A binder at this site on a bacterial DUF4926 domain-containing protein must cover exposed hydrophobic side chains on a set of β-strands while accommodating the glutamates among them. Burying the former is generally favorable, whereas burying a carboxylate without a polar partner is costly.

Target sequence: MIQELDLVALLADRPALQLRRGDVGTVVHVYGSGDLYEVEFINAKGETVGIETLNANEVLAVDLGRVMLHYNDVATAGDYTAHAA

Starting design, a 75-residue helical minibinder: SLAARVLALLALSLSLQREFFVLLKRRAGLSAEEFKNYYFAFRNGSPEEREEIMEELVEKYPDKVEEAFEEVKNQ

Backbone model:
Amino acid sequence: MIQELDLVALLADRPALQLRRGDVGTVVHVYGSGDLYEVEFINAKGETVGIETLNANEVLAVDLGRVMLHYNDVATAGDYTAHAA
Amino acid sequence: SLAARVLALLALSLSLQREFFVLLKRRAGLSAEEFKNYYFAFRNGSPEEREEIMEELVEKYPDKVEEAFEEVKNQ
Repeated sequence: MIQELDLVALLADRPALQLRRGDVGTVVHVYGSGDLYEVEFINAKGETVGIETLNANEVLAVDLGRVMLHYNDVATAGDYTAHAA
Repeated sequence: SLAARVLALLALSLSLQREFFVLLKRRAGLSAEEFKNYYFAFRNGSPEEREEIMEELVEKYPDKVEEAFEEVKNQ
């Protein structure tokens, strides 16, 4: 189902790479029958943030025709979420 | 040379770099480890390192590099 060059979204934060739930990456390799992927994440400048090995249950396939871009790293929103806990 | 032509195409955009390496992996049958090493080294490499990587790939997989290059170019 998910194939190379498809877009996927993270289902959980990856703080070591400064990636968050909902960040979108591109699949660059599919292992086996689609249970594990290599996913490349690129920032808005086009720089690679990381290439992560992710299980199929850690990602959600993205349909760009049906998803709105959401920038949730606005300083106030991100800061309050982290401190409110 | 083939290496020079590929490098010129890949300098145009990041998307072309990604597509080329994924297609090369498929056509040449690279393992996941081989793909990651070449692609990551290329992405983070200096112009000289990128040239060395492409020359190595053309030496090892001349037909497959050409096939991947033509496929990316025709998109």

All structures and changes in binding described here are computed, not measured. The binder meets the target mainly through helices 2 and 3. Each round is compared with the parent sequence, the best design up to that point, and every substitution is in the binder.

Round 1 combines V22I and Y39T, and the predicted effect is negative. In the parent, V22 on helix 2 rests against target E4, L5 and V28, while Y39 on helix 3 hydrogen-bonds to target E40 and contacts I51. The variant cannot be placed reliably. Isoleucine may crowd its site, or threonine may be too short to replace the phenol.

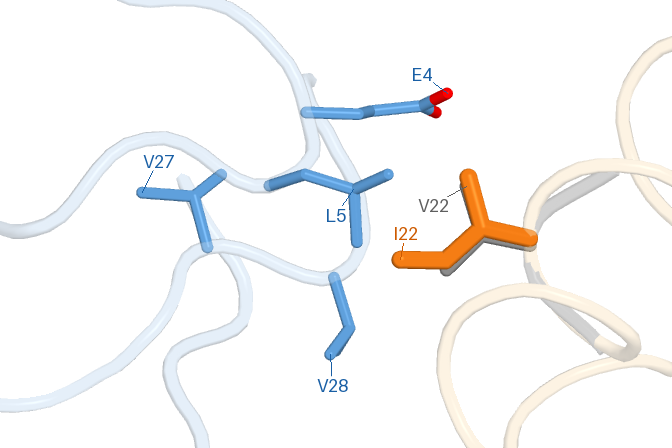
V22I overlaid on the parent pose near target E4, L5 and V28, with the old side chain gray, the new one orange and target residues blue. These views use one predicted model apiece and draw its polar contacts as dashes; only those that persist from model to model count as bonds in the text.

In round 2, R26Y with K36N is predicted to weaken binding. R26 on helix 2 and K36 on helix 3 form salt bridges with target E4 and E38, respectively. Removing both charges could explain the loss, but the variant's pose is too uncertain to assign a cause.

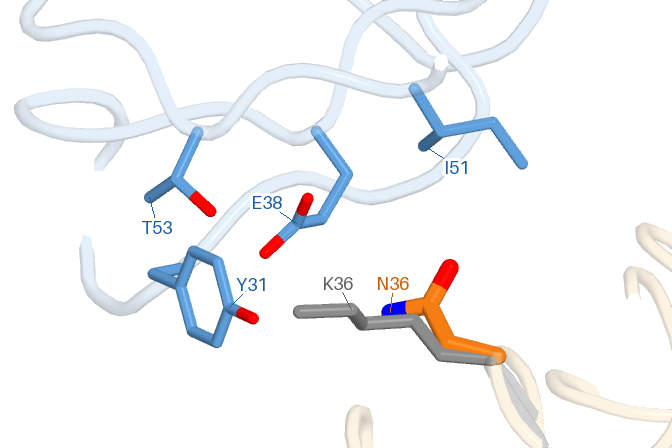
K36N overlaid on the parent pose near target Y31, E38 and I51.

Round 3 pairs E19F with Y39F, for a predicted loss. E19 on helix 2 only grazes target L5. Phenylalanine at 39 keeps the ring but lacks the hydroxyl that bonds to target E40. That bond may matter, although the pair yields no dependable pose and E19F could also contribute.

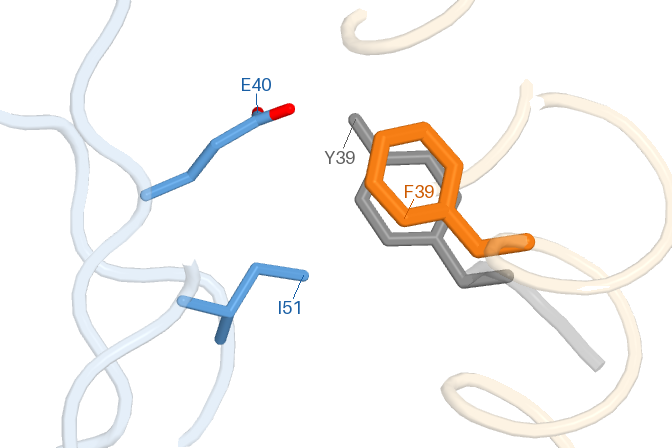
Y39F beside target E40 and I51.

K36M, in round 4, is predicted to be tolerated, and the parent is retained. Methionine still lies against target E38 without the salt bridge, while binder F35 and Y39 gain contacts with target H29 and V28, respectively. The charge at 36 therefore appears dispensable, perhaps because packing compensates.

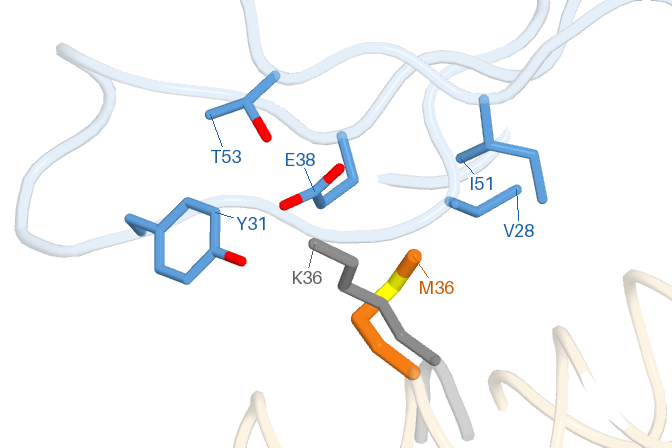
K36M among target V28, Y31, E38 and I51.

Round 5 introduces L14S and R26Q, a predicted gain that becomes the parent sequence. At the start of helix 2, serine gives up leucine's packing on target I42 and just reaches G46. Glutamine replaces the salt bridge to target E4 with a hydrogen bond. Both interactions look weaker, so the contacts do not readily explain the gain.

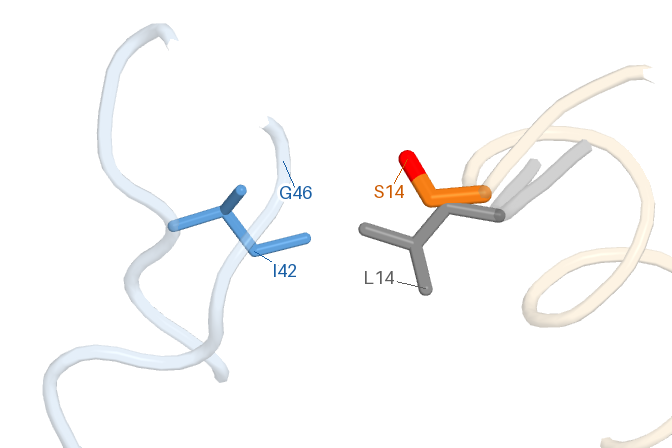
L14S near target I42 and G46.

In round 6, R18Q with E19M is predicted to be severely damaging. R18 on helix 2 lies across target T26 and V28 and pairs with E40, and in this parent E19 packs against target L5. The variant has no credible pose, leaving the two substitutions unresolved.

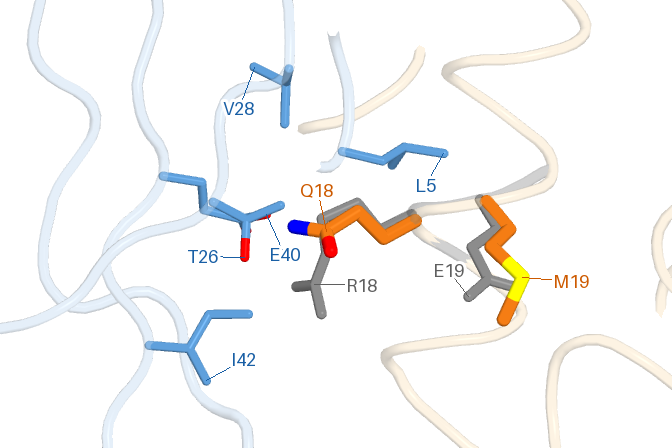
R18Q and E19M overlaid on the parent pose near target L5, T26, V28 and E40.

Round 7 tests Y39E and F40V, and the predicted effect is strongly negative. The parent's Y39 hydrogen-bonds to target E40, and its F40, also on helix 3, contacts target I51. No reliable complex emerges. A glutamate at 39 would plausibly repel the target carboxylate, and valine offers less reach toward I51.

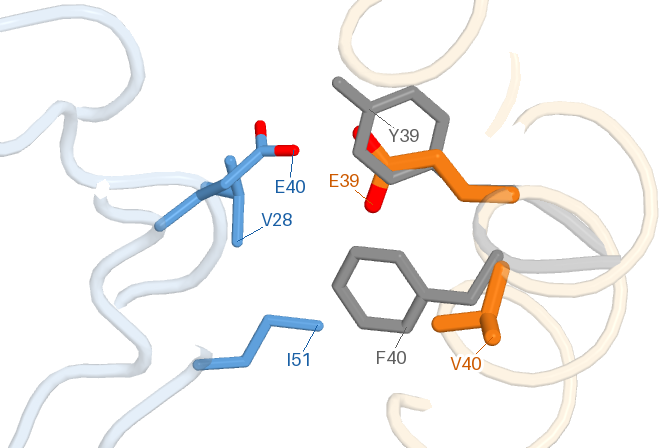
Y39E and F40V overlaid on the parent pose near target V28, E40 and I51.

E19R, in round 8, leaves predicted binding essentially unchanged and is not adopted. Arginine contacts target L5 as glutamate does, suggesting that this contact is indifferent to the sign of the charge.

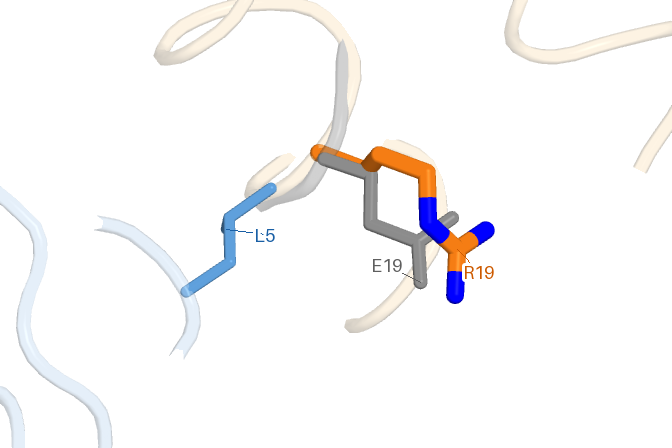
E19R beside target L5.

Round 9 combines R18M, E19D and F35M, for a large predicted loss. Methionine at 18 cannot pair with target E40, aspartate shortens the side chain facing L5, and F35M removes the helix 3 ring that covers V28. The pose becomes uncertain, and any of the three could be responsible.

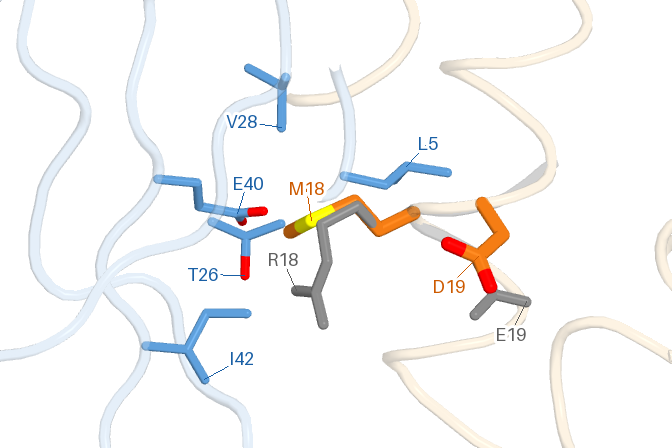
R18M and E19D overlaid on the parent pose near target L5, T26, V28 and E40.

In round 10, A32Q is predicted to weaken binding sharply. The methyl group of A32, on helix 3, fits against target H29 and Y31. The variant cannot be positioned with confidence, most simply because this close approach leaves no room for glutamine.

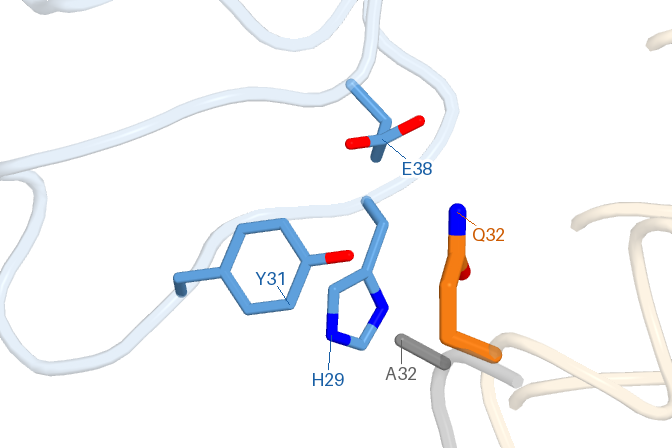
A32Q beside target H29, Y31 and E38.

Round 11 makes K25L and F40T, with a strongly negative predicted effect. K25 on helix 2 forms a salt bridge with target E4 and hydrogen-bonds to H29 and the V28 backbone. Leucine can do none of this, and threonine removes the ring touching target I51. Either change could account for the absence of a dependable pose.

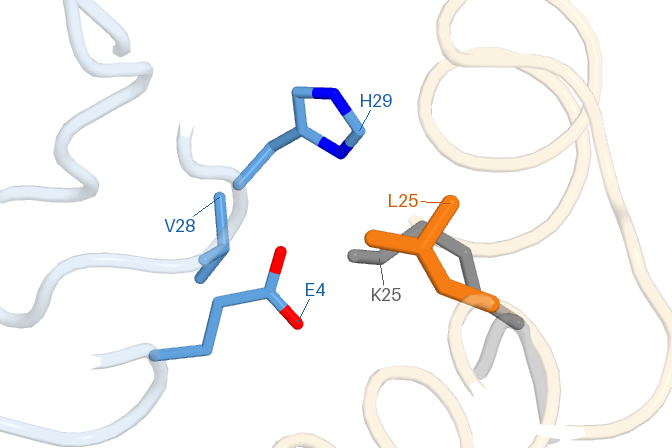
K25L overlaid on the parent pose near target E4, V28 and H29.

In round 12, the combination of R18Q, L30M and I53V is predicted to be advantageous and is carried forward. Glutamine trades the salt bridge with target E40 and the V28 contact for hydrogen bonds to T26 and E40, while still packing on T26. Binder positions 30, in a loop, and 53, in helix 4, make no persistent target contact. Because R18Q also appears in round 6, that loss may stem from E19M, or glutamine may need its present companions.

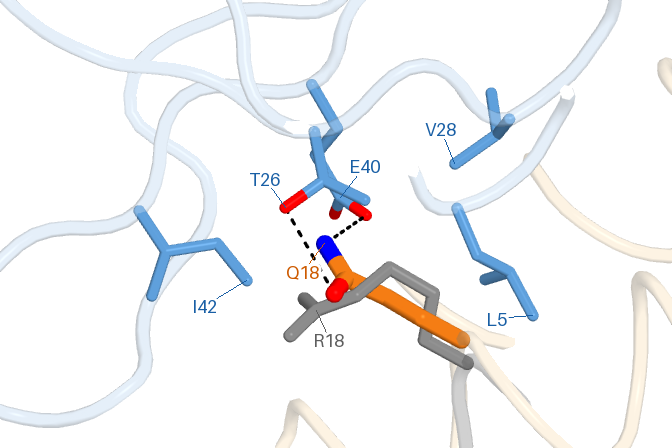
R18Q among target T26, V28, E40 and I42.

N44M, in round 13, is predicted to strengthen binding and joins the parent sequence. The asparagine on helix 3 has no lasting contact with the target, whereas methionine reaches I51. Added nonpolar contact is the likely source of the gain.

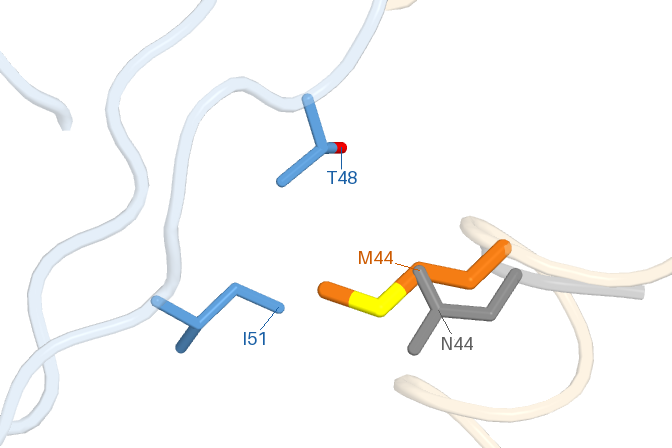
N44M near target T48 and I51.

Round 14 pairs K36L with F40K, and the predicted effect is positive, so both are kept. Leucine packs against target E38 without the salt bridge, consistent with round 4. Lysine preserves the contact with target I51, presumably through its methylene groups, while binder M44 loses its own contact there. Lysine may also suit this acidic surface, but neither substitution is isolated.

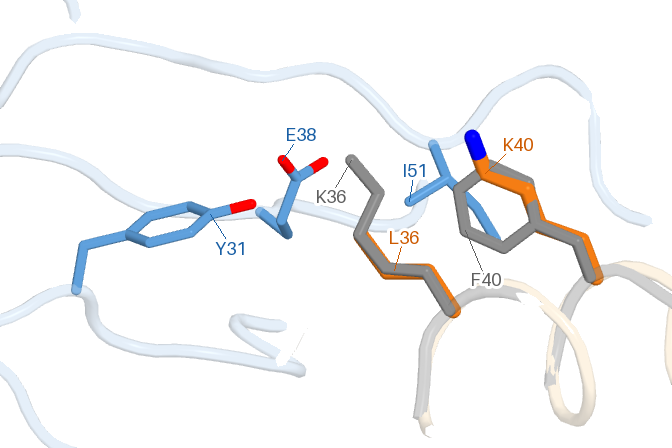
K36L and F40K near target Y31, E38 and I51.

In round 15, L12I with F35L produces a large predicted loss. L12 on helix 1 only brushes target A85, whereas F35 packs on target V28. The variant lacks a reliable pose. As in round 9, loss of the aromatic ring is a plausible cause, though it again comes with another change.

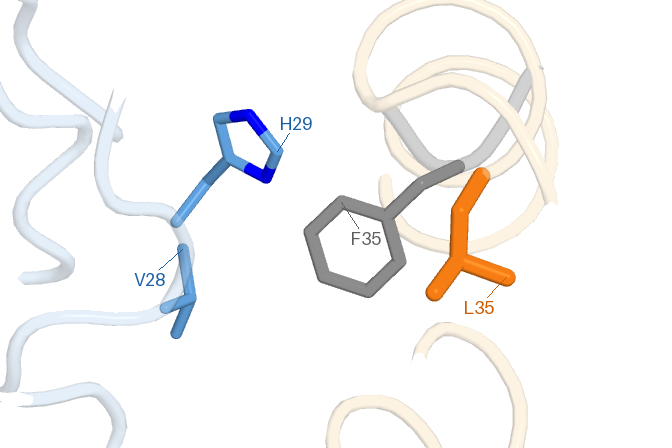
F35L overlaid on the parent pose near target V28 and H29.

Round 16 tests A8S and R27K, which are predicted to be tolerated without benefit, and the parent stands. Neither position, on helices 1 and 2 respectively, holds a steady contact with the target before or after these conservative changes.

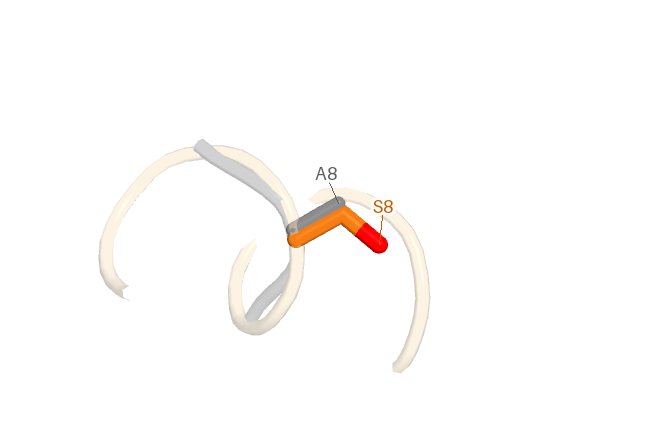
A8S, with no target residue close enough to be drawn.

The best design is the one from round 14, carrying L14S, R18Q, R26Q, L30M, K36L, F40K, N44M and I53V. It has a confidently modelled interface and is predicted to bind far better than the starting design. In this complex, binder S14 hydrogen-bonds to the backbone of target G46, and M44 rests on target T48.

Final design: SLAARVLALLALSSSLQQEFFVLLKQRAGMSAEEFLNYYKAFRMGSPEEREEVMEELVEKYPDKVEEAFEEVKNQ

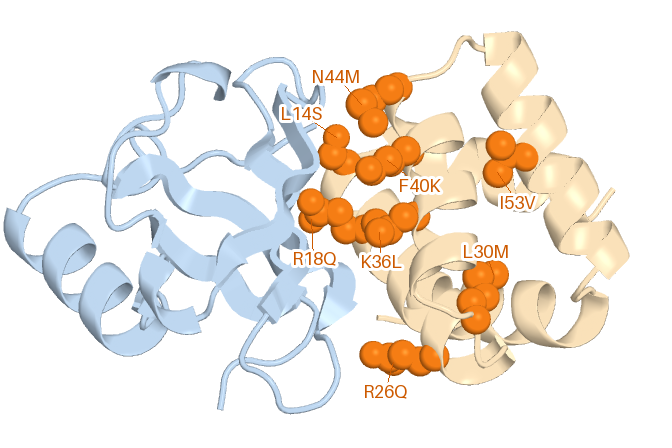
The whole final complex, with the target pale blue, the binder pale orange and side chains that differ from the start as orange spheres.

The predictions favor a binder that covers target L5, V28 and I51 with nonpolar groups and supplies hydrogen-bond donors to E4 and E40. V22 and F35 provide the cover around target V28, and the small A32 fits against H29 and Y31. K25 and Q26 serve target E4, while Q18, Y39 and the salt bridge from R43 serve E40. Not every glutamate needs a counter-charge, since leucine or methionine at 36 is accommodated against target E38. Toward target G46, T48 and I51, the favored design has serine at 14 and long, flexible side chains at 40 and 44.

The clearest change to avoid is enlarging A32 to a residue such as glutamine. The predictions also argue against replacing V22, K25, F35 or Y39, or placing a short β-branched residue at 40, although that evidence comes only from combined substitutions.